# Minibinder mutations against an Actinomycetota protein-tyrosine-phosphatase

The target was a protein-tyrosine-phosphatase from Actinomycetota.

Target sequence: MPRGRTELVATVCFLCTGNAARSVMARAMFADRSEGHRAVGAGTLVLEGLPMSQRTRTALAAHGLADPDHRSRQFGPDHVDVDLVVAMEPSHVAWIRRHHPEVAARTASLPRLVRDLPAPDVGDLAARVASLDLSSVEVGDWEEVVDPASGDQADFDECATTLNSLVDVLVALVGPGEG

Starting binder: SEEEYKMAYKLLKKLRKMSWKEIVKLLTKFYGYTEDEIKELLKELEKEAKIYKKFVKKRKGGKGGN

Folding the sequences together gives this model.
């Protein structure tokens, strides 16, 4: 039922390494565009408490977004109950499988979700995610959103452009939530 | 909030275990900061860490909770 179908409110966790650039921008974009769902961000290896860098703020502002209260957070036990973990590369999926296997079935890279998550008319979000067998799929290099952190402003802007397109698709595939 | 001040205090403790050269290398190359941003970050962390210490001091020196 494409028309009128809504999801229970989900919490979607955007995961990268440092929770400094990719997951920060993707979270902000999802939070802005999703109706009714919650978005949080975390990282696999985090120096906790860092605010958003100027390069990240500038790239995000080019898309009309800001998150001045952002502080970097480590993925940990208080994140394992989220409905979906959206990773930025294969190593993040592997990290979840090793360190938080209880959430591995709800963890995939953003590129894989864009390719494979069935549309909302197929079933509710939990069922559609379960259909992907995410704890055991073979991950590949095609699943990477390139980390801009070692680069300059242009690399951050390019990353934001890529995330902008992928997150638009993800929002549509997740579907609206009942707020 | 007190939780944000606690984060700042913990972060400052970690950074104080590092040399300036190590901090600059980490934050410029792996987190995208400029050196000027790092200097401002440290100033802000010091302010926020002081605020957190005051919260902890008042709580331990008070009569106790309700």
């Amino acid at each position: 039922m494409p028309r009128g179908r809504t999801e229970l409110v989900a919490t979607v966790c955007f995961l990268c390494t440092g929770n400094a650039a990719r997951s920060v921008m993707a979270r902000a974009m999802f939070a802005d565009r999703s109706e009714g769902h919650r978005a949080v961000g975390a990282g696999t290896l985090v120096l906790e408490g860092l605010p958003m860098s100027q390069r990240t703020r500038t790239a995000l502002a080019a898309h009309g977004l800001a998150d001045p209260d952002h502080r970097s957070r480590q993925f940990g036990p208080d994140h394992v109950d989220v409905d979906l973990v959206v990773a930025m590369e294969p190593s993040h999926v592997a990290w979840i499988r090793r360190h938080h296997p209880e959430v591995a079935a709800r963890t995939a890279s953003l590129p894989r979700l864009v390719r494979d998550l069935p549309a909302p008319d197929v079933g509710d979000l939990a069922a559609r995610v379960a259909s992907l067998d995410l704890s055991s799929v073979e991950v590949g290099d095609w699943e990477e959103v390139v980390d801009p952190a070692s680069g300059d402003q242009a690399d951050f802007d390019e990353c934001a452009t890529t995330l902008n397109s992928l997150v638009d698709v993800l929002v549509a595939l997740v579907g609206p939530g009942e707020g | 909030s007190e939780e944000e001040y606690k984060m700042a205090y913990k972060l400052l403790k970690k950074l104080r275990k590092m040399s300036w050269k190590e901090i600059v290398k980490l934050l410029t190359k792996f987190y995208g900061y400029t050196e000027d941003e790092i200097k401002e970050l440290l100033k802000e962390l010091e302010k926020e860490a002081k605020i957190y210490k005051k919260f902890v001091k008042k709580r331990k020196g008070g009569k106790g909770g309700n």

All structures and binding changes were predicted computationally, not measured in the lab.

## Trial 1: L11V

The binder mutation L11V was predicted to weaken binding relative to the parent (the best design so far, here the starting binder). L11, in helix 1, lay against target L47, G49 and L50. Valine exchanged G49 for target E48, and binder M7 and L27 lost contact with target R73 and L50, respectively. The shorter, β-branched side chain probably fitted this loop less well.

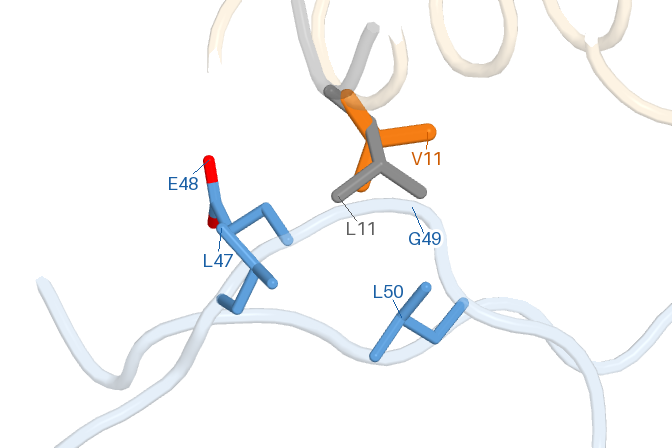
L11V beside target L47, E48, G49 and L50, with the old side chain gray, the new one orange and target residues blue. Dashes in these pictures mark polar contacts in a single prediction; the discussion ignores those that don't recur across predictions.

## Trial 2: L27I

The L27I variant bound less well in the model. This helix 2 residue shifted from target L50 to L47, which binder Y31 also reached. Both isomers are hydrophobic, so leucine's shape probably mattered.

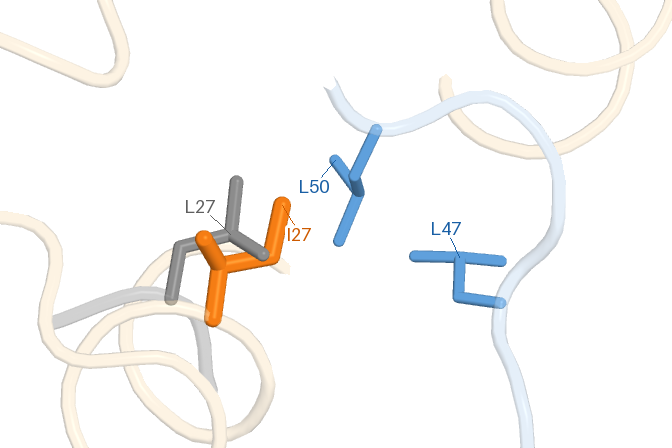
L27I with target L47 and L50.

## Trial 3: E4N

E4N favored predicted binding and entered the parent. In helix 1, E4 had placed a negative charge near target D69. Neutral asparagine only grazed target D69 and R71, suggesting that the benefit came from relieving repulsion.

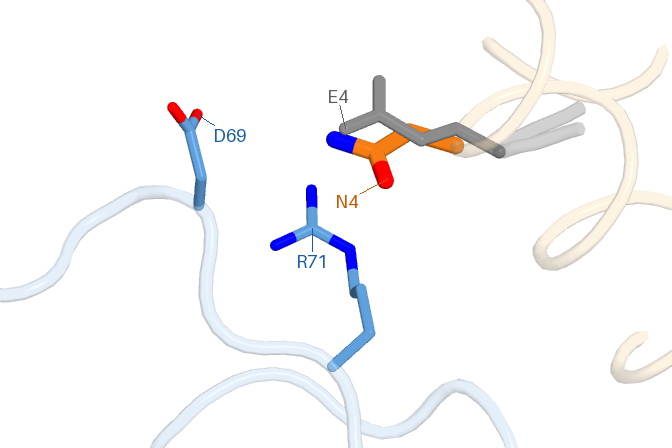
E4N with target D69 and R71.

## Trial 4: E48Y

According to the prediction, the E48Y variant bound worse than the parent. Binder E48, in helix 3, had formed a salt bridge with target R71. Uncharged tyrosine found no lasting partner, and the missing ion pair probably explained the decline.

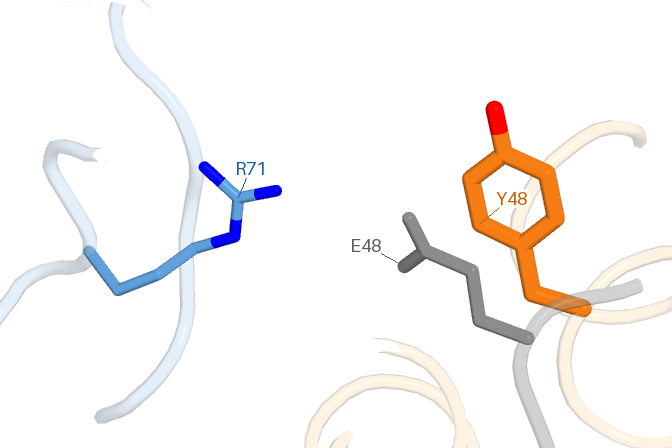
Binder E48Y with target R71.

## Trial 5: L15V+L26N+E37A+E48I

This variant was predicted to bind far worse and could not be placed reliably on the target. In the parent, binder L15 and L26 only brushed target L47, whereas E37 hydrogen-bonded to the backbone of target Q54 and E48 paired with target R71. Removing the helix 3 carboxylates was a plausible, unisolated cause.

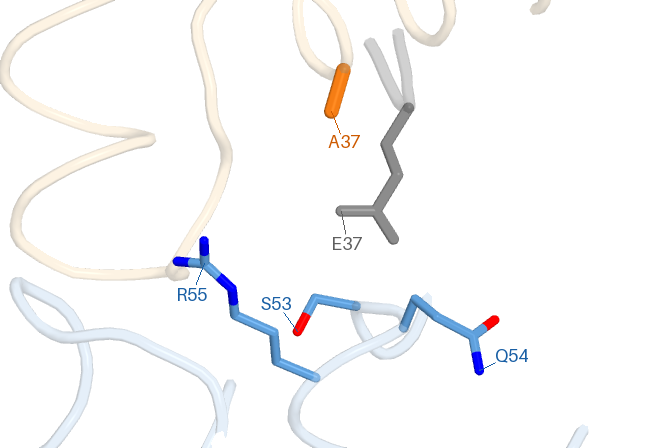
E37A with target S53, Q54 and R55.

## Trial 6: L11I+L27I+K29F+L41I

This combination strongly disfavored modelled binding. Binder I11 lost target G49, and I27 left target L50 and only skimmed L47. Binder F29 found no partner, while I41 retained target P51. New contacts from binder residues 30 to 32 did not compensate. The result agreed with the earlier penalties for β-branching at 11 and 27.

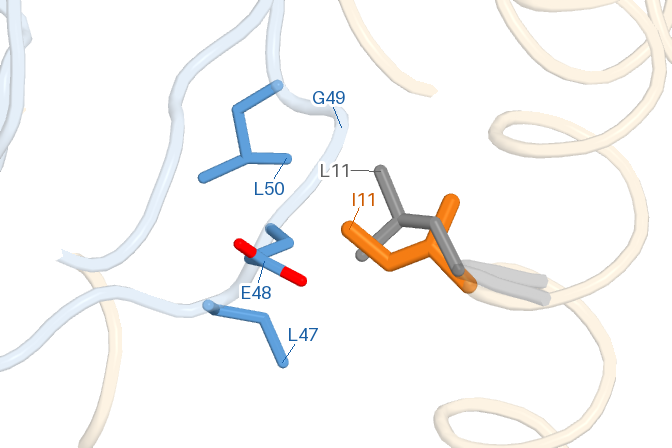
L11I with target L47, E48, G49 and L50.

## Trial 7: L11N+L15Y+K29W+Y33F

The prediction had this variant binding far worse than the parent. Binder N11 traded leucine's nonpolar contacts for a hydrogen bond to the backbone of target E48, while Y15 and W29 remained peripheral. Binder F33 lay against target P51 and S53 but lacked tyrosine's hydrogen bond to the P51 backbone. Binder L27 also lost target L50. Poorer hydrophobic packing probably contributed.

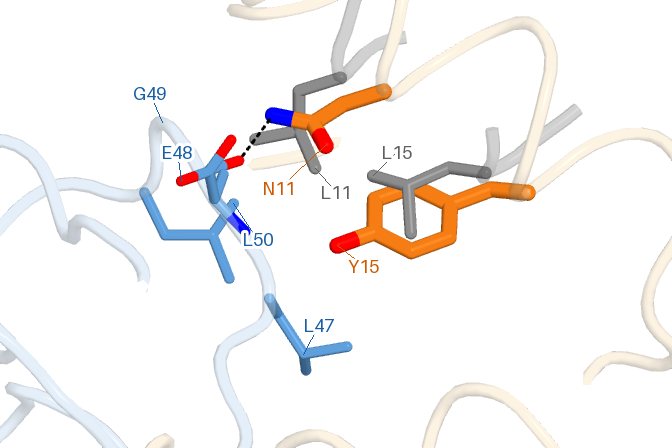
L11N and L15Y with target L47, E48, G49 and L50.

## Trial 8: T34E

The T34E variant bound better in the model and became the parent. Threonine, in the loop between helices 2 and 3, had scarcely reached target R55. The longer, negatively charged glutamate formed a salt bridge with it, the likely source of the gain. Binder N4, Y31 and Y33 also gained contacts with target R71, L47 and L50, respectively.

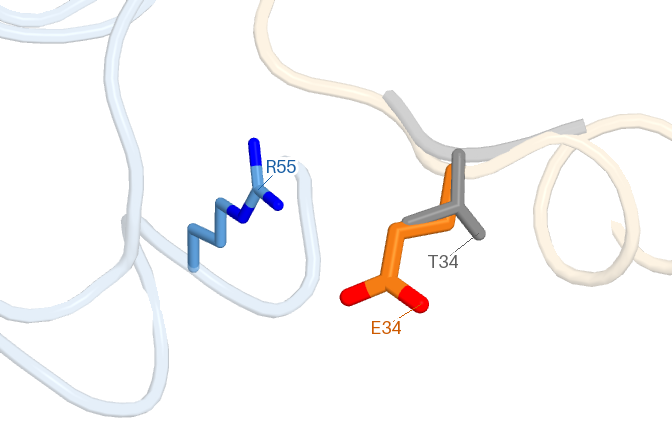
T34E with target R55.

## Trial 9: L15M+F30Y+Y33T+L41M

These mutations strongly disfavored predicted binding. Binder Y33 had covered target L50 and S53 and hydrogen-bonded to the P51 backbone, but threonine merely grazed S53. Binder M15 and Y30 stayed marginal, M41 reached target L50 as well as P51, and Y31 lost packing with target L47. Loss of the ring at 33 was the likeliest cause.

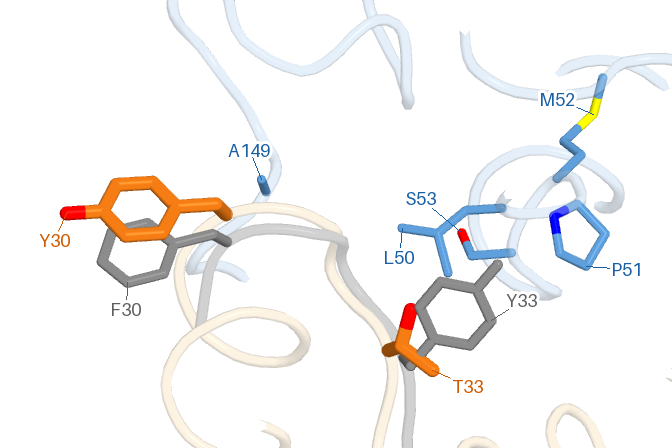
Y33T and F30Y with target L50, P51, M52, S53 and A149.

## Trial 10: N4S+A8S+Y33F+D36E

According to the prediction, this variant bound better than the parent, which it replaced. Binder S4 gave up asparagine's hydrogen bond to the backbone of target D69 and bonded to target R71 through both backbone and side chain. Binder S8 also hydrogen-bonded to R71, whereas alanine had made no stable contact. Position 36 remained off the interface.

Binder F33 kept target L50 and S53 without the bond to P51, so tyrosine's hydroxyl appeared dispensable in this setting. The serine hydroxyls plausibly drove the gain, although no mutation was isolated.

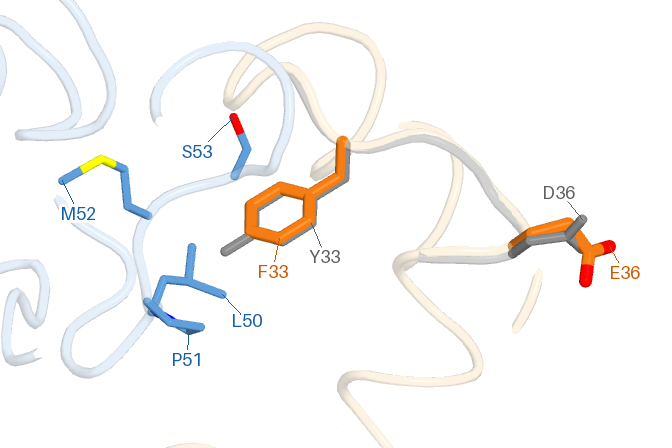
Y33F and D36E with target L50, P51, M52 and S53.

## Trial 11: Y31R

The Y31R variant was predicted to bind about as well, and the parent was retained. At the end of helix 2, arginine preserved tyrosine's packing against target G18, A20 and L50 and its hydrogen bond to the L45 backbone. The bond to the L47 backbone disappeared, as did the contact between binder L11 and target G49. Arginine's long aliphatic stem and polar tip apparently substituted for the phenol.

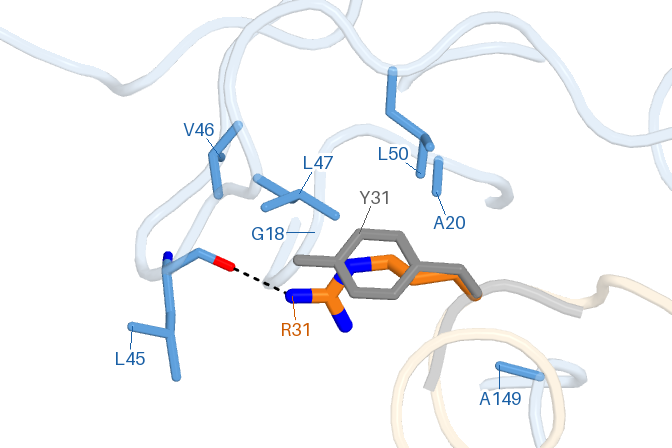
Y31R with target G18, A20, L45, V46, L47, L50 and A149.

## Trial 12: S4N+S8G+F33M+K58E

This set disfavored computed binding. Binder N4 and G8 lost the serines' hydrogen bonds to target R71, and M33 kept target S53 but not L50. Position 58 stayed clear of the target. These losses probably outweighed a new salt bridge between binder E3 and target R73.

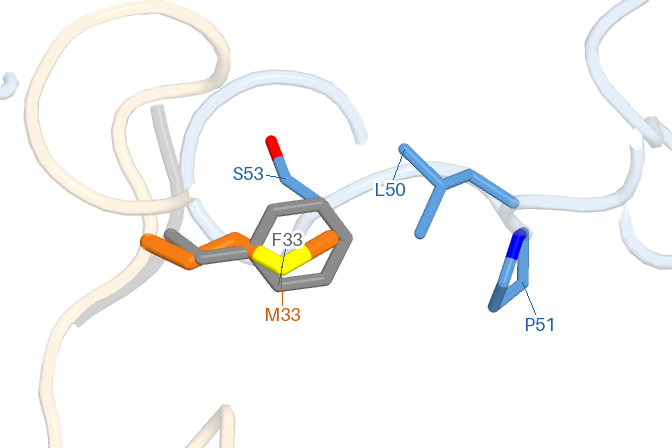
F33M with target L50, P51 and S53.

## Trial 13: E34D+E37L+L41A+E48Q

This variant was predicted to bind far worse than the parent, and its position on the target was uncertain. In the parent, binder E34 and E48 formed salt bridges with target R55 and R71, E37 engaged target S53 and Q54, and L41 rested on target P51. Shortening or neutralizing these side chains together may have removed too many anchors.

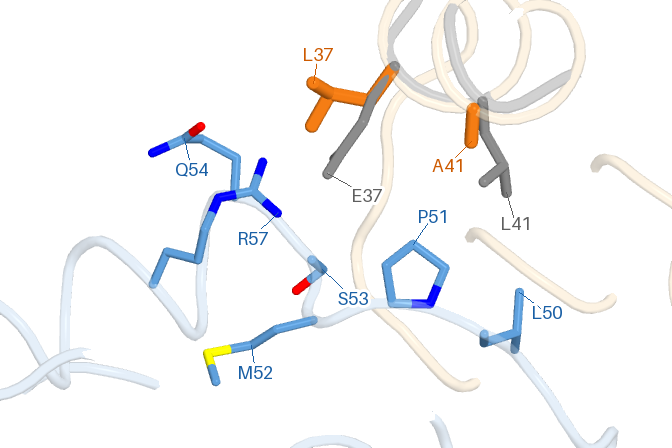
E37L and L41A with target L50, P51, M52, S53, Q54 and R57, the variant superimposed on the parent's pose.

## Trial 14: M7L+L26W+F33N+E37N

The variant bound far worse in the model. Binder L7 retained target R71, and W26 gained packing against target L45, V46 and L47. However, binder N33 lost target L50, N37 lost target S53 and Q54, and the salt bridge from E34 to target R55 broke. The added bulk apparently could not offset the disruption around the binder's loop.

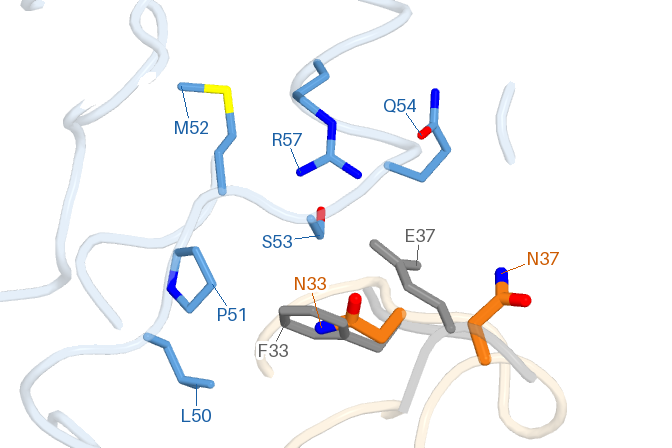
F33N and E37N with target L50, P51, M52, S53, Q54 and R57.

## Trial 15: F33N

F33N alone strongly disfavored predicted binding. The small polar side chain left target L50 and S53 and only brushed R55. Binder E37 and S4 lost hydrogen bonds to target Q54 and R71, respectively, although L26 and G32 gained contacts with target L47 and A149. These distant changes suggested that the ring helped seat the whole binder.

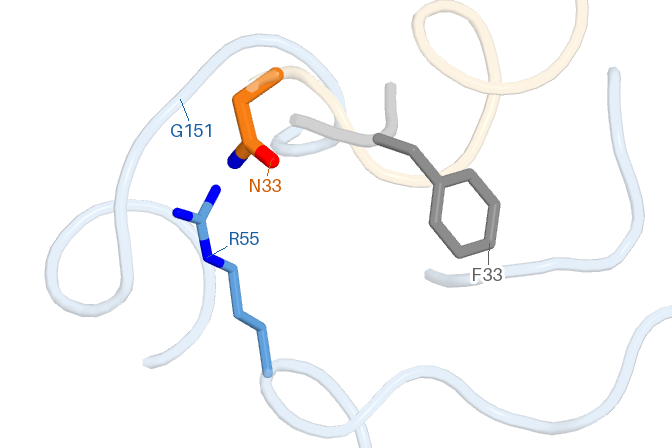
F33N with target R55 and G151, the parent superimposed on the new pose.

## Trial 16: M7S+Y31W+G32E+F33T

According to the prediction, this variant bound far worse than the parent, with no dependable binding mode. The mutations shortened binder M7, which had lain against target R71, enlarged Y31, added a charge at G32 near target A149 and F156, and removed the F33 ring. The last change was consistent with earlier losses at 33, but individual effects were unresolved.

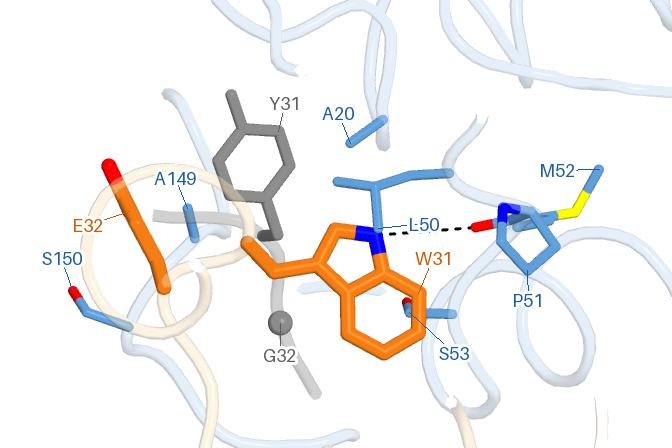
Y31W and G32E with target A20, L50, P51, M52, S53, A149 and S150.

## Final design and interface preferences

The best design came from trial 10 and carried E4S+A8S+Y33F+T34E+D36E. It was predicted to bind far better than the starting binder, with a confidently modelled interface.

Final sequence: SEESYKMSYKLLKKLRKMSWKEIVKLLTKFYGFEEEEIKELLKELEKEAKIYKKFVKKRKGGKGGN

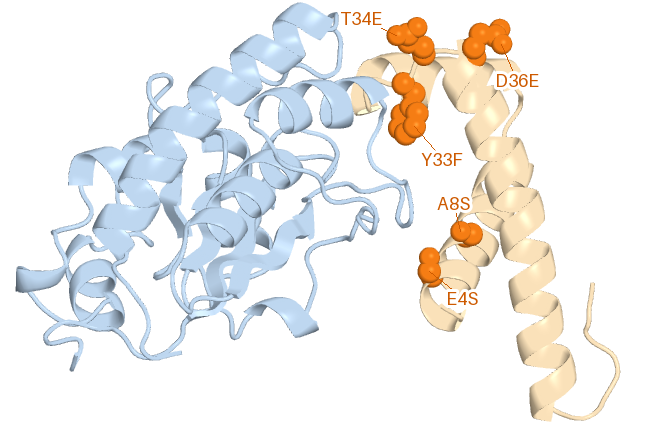
The final complex, with the target pale blue, the binder pale orange and side chains differing from the start as orange spheres.

The predictions favored a hydrophobic core against the target loop from L47 to P51, with leucine at binder 11 and 27 and an aromatic ring at 33. Binder 31 accepted tyrosine or arginine, each combining packing with backbone hydrogen bonding. Around this core, they favored glutamate at 34 and 48, facing target R55 and R71, and serines at 4 and 8, also facing R71. Binder M7, E37 and L41 contacted target R71, Q54 and P51, respectively, but were changed only in combinations, so their requirements were less certain.

The predictions argued against a negative charge at binder 4, near target D69, β-branched residues at 11 or 27, small polar residues at 33, and loss of the carboxylate at 48.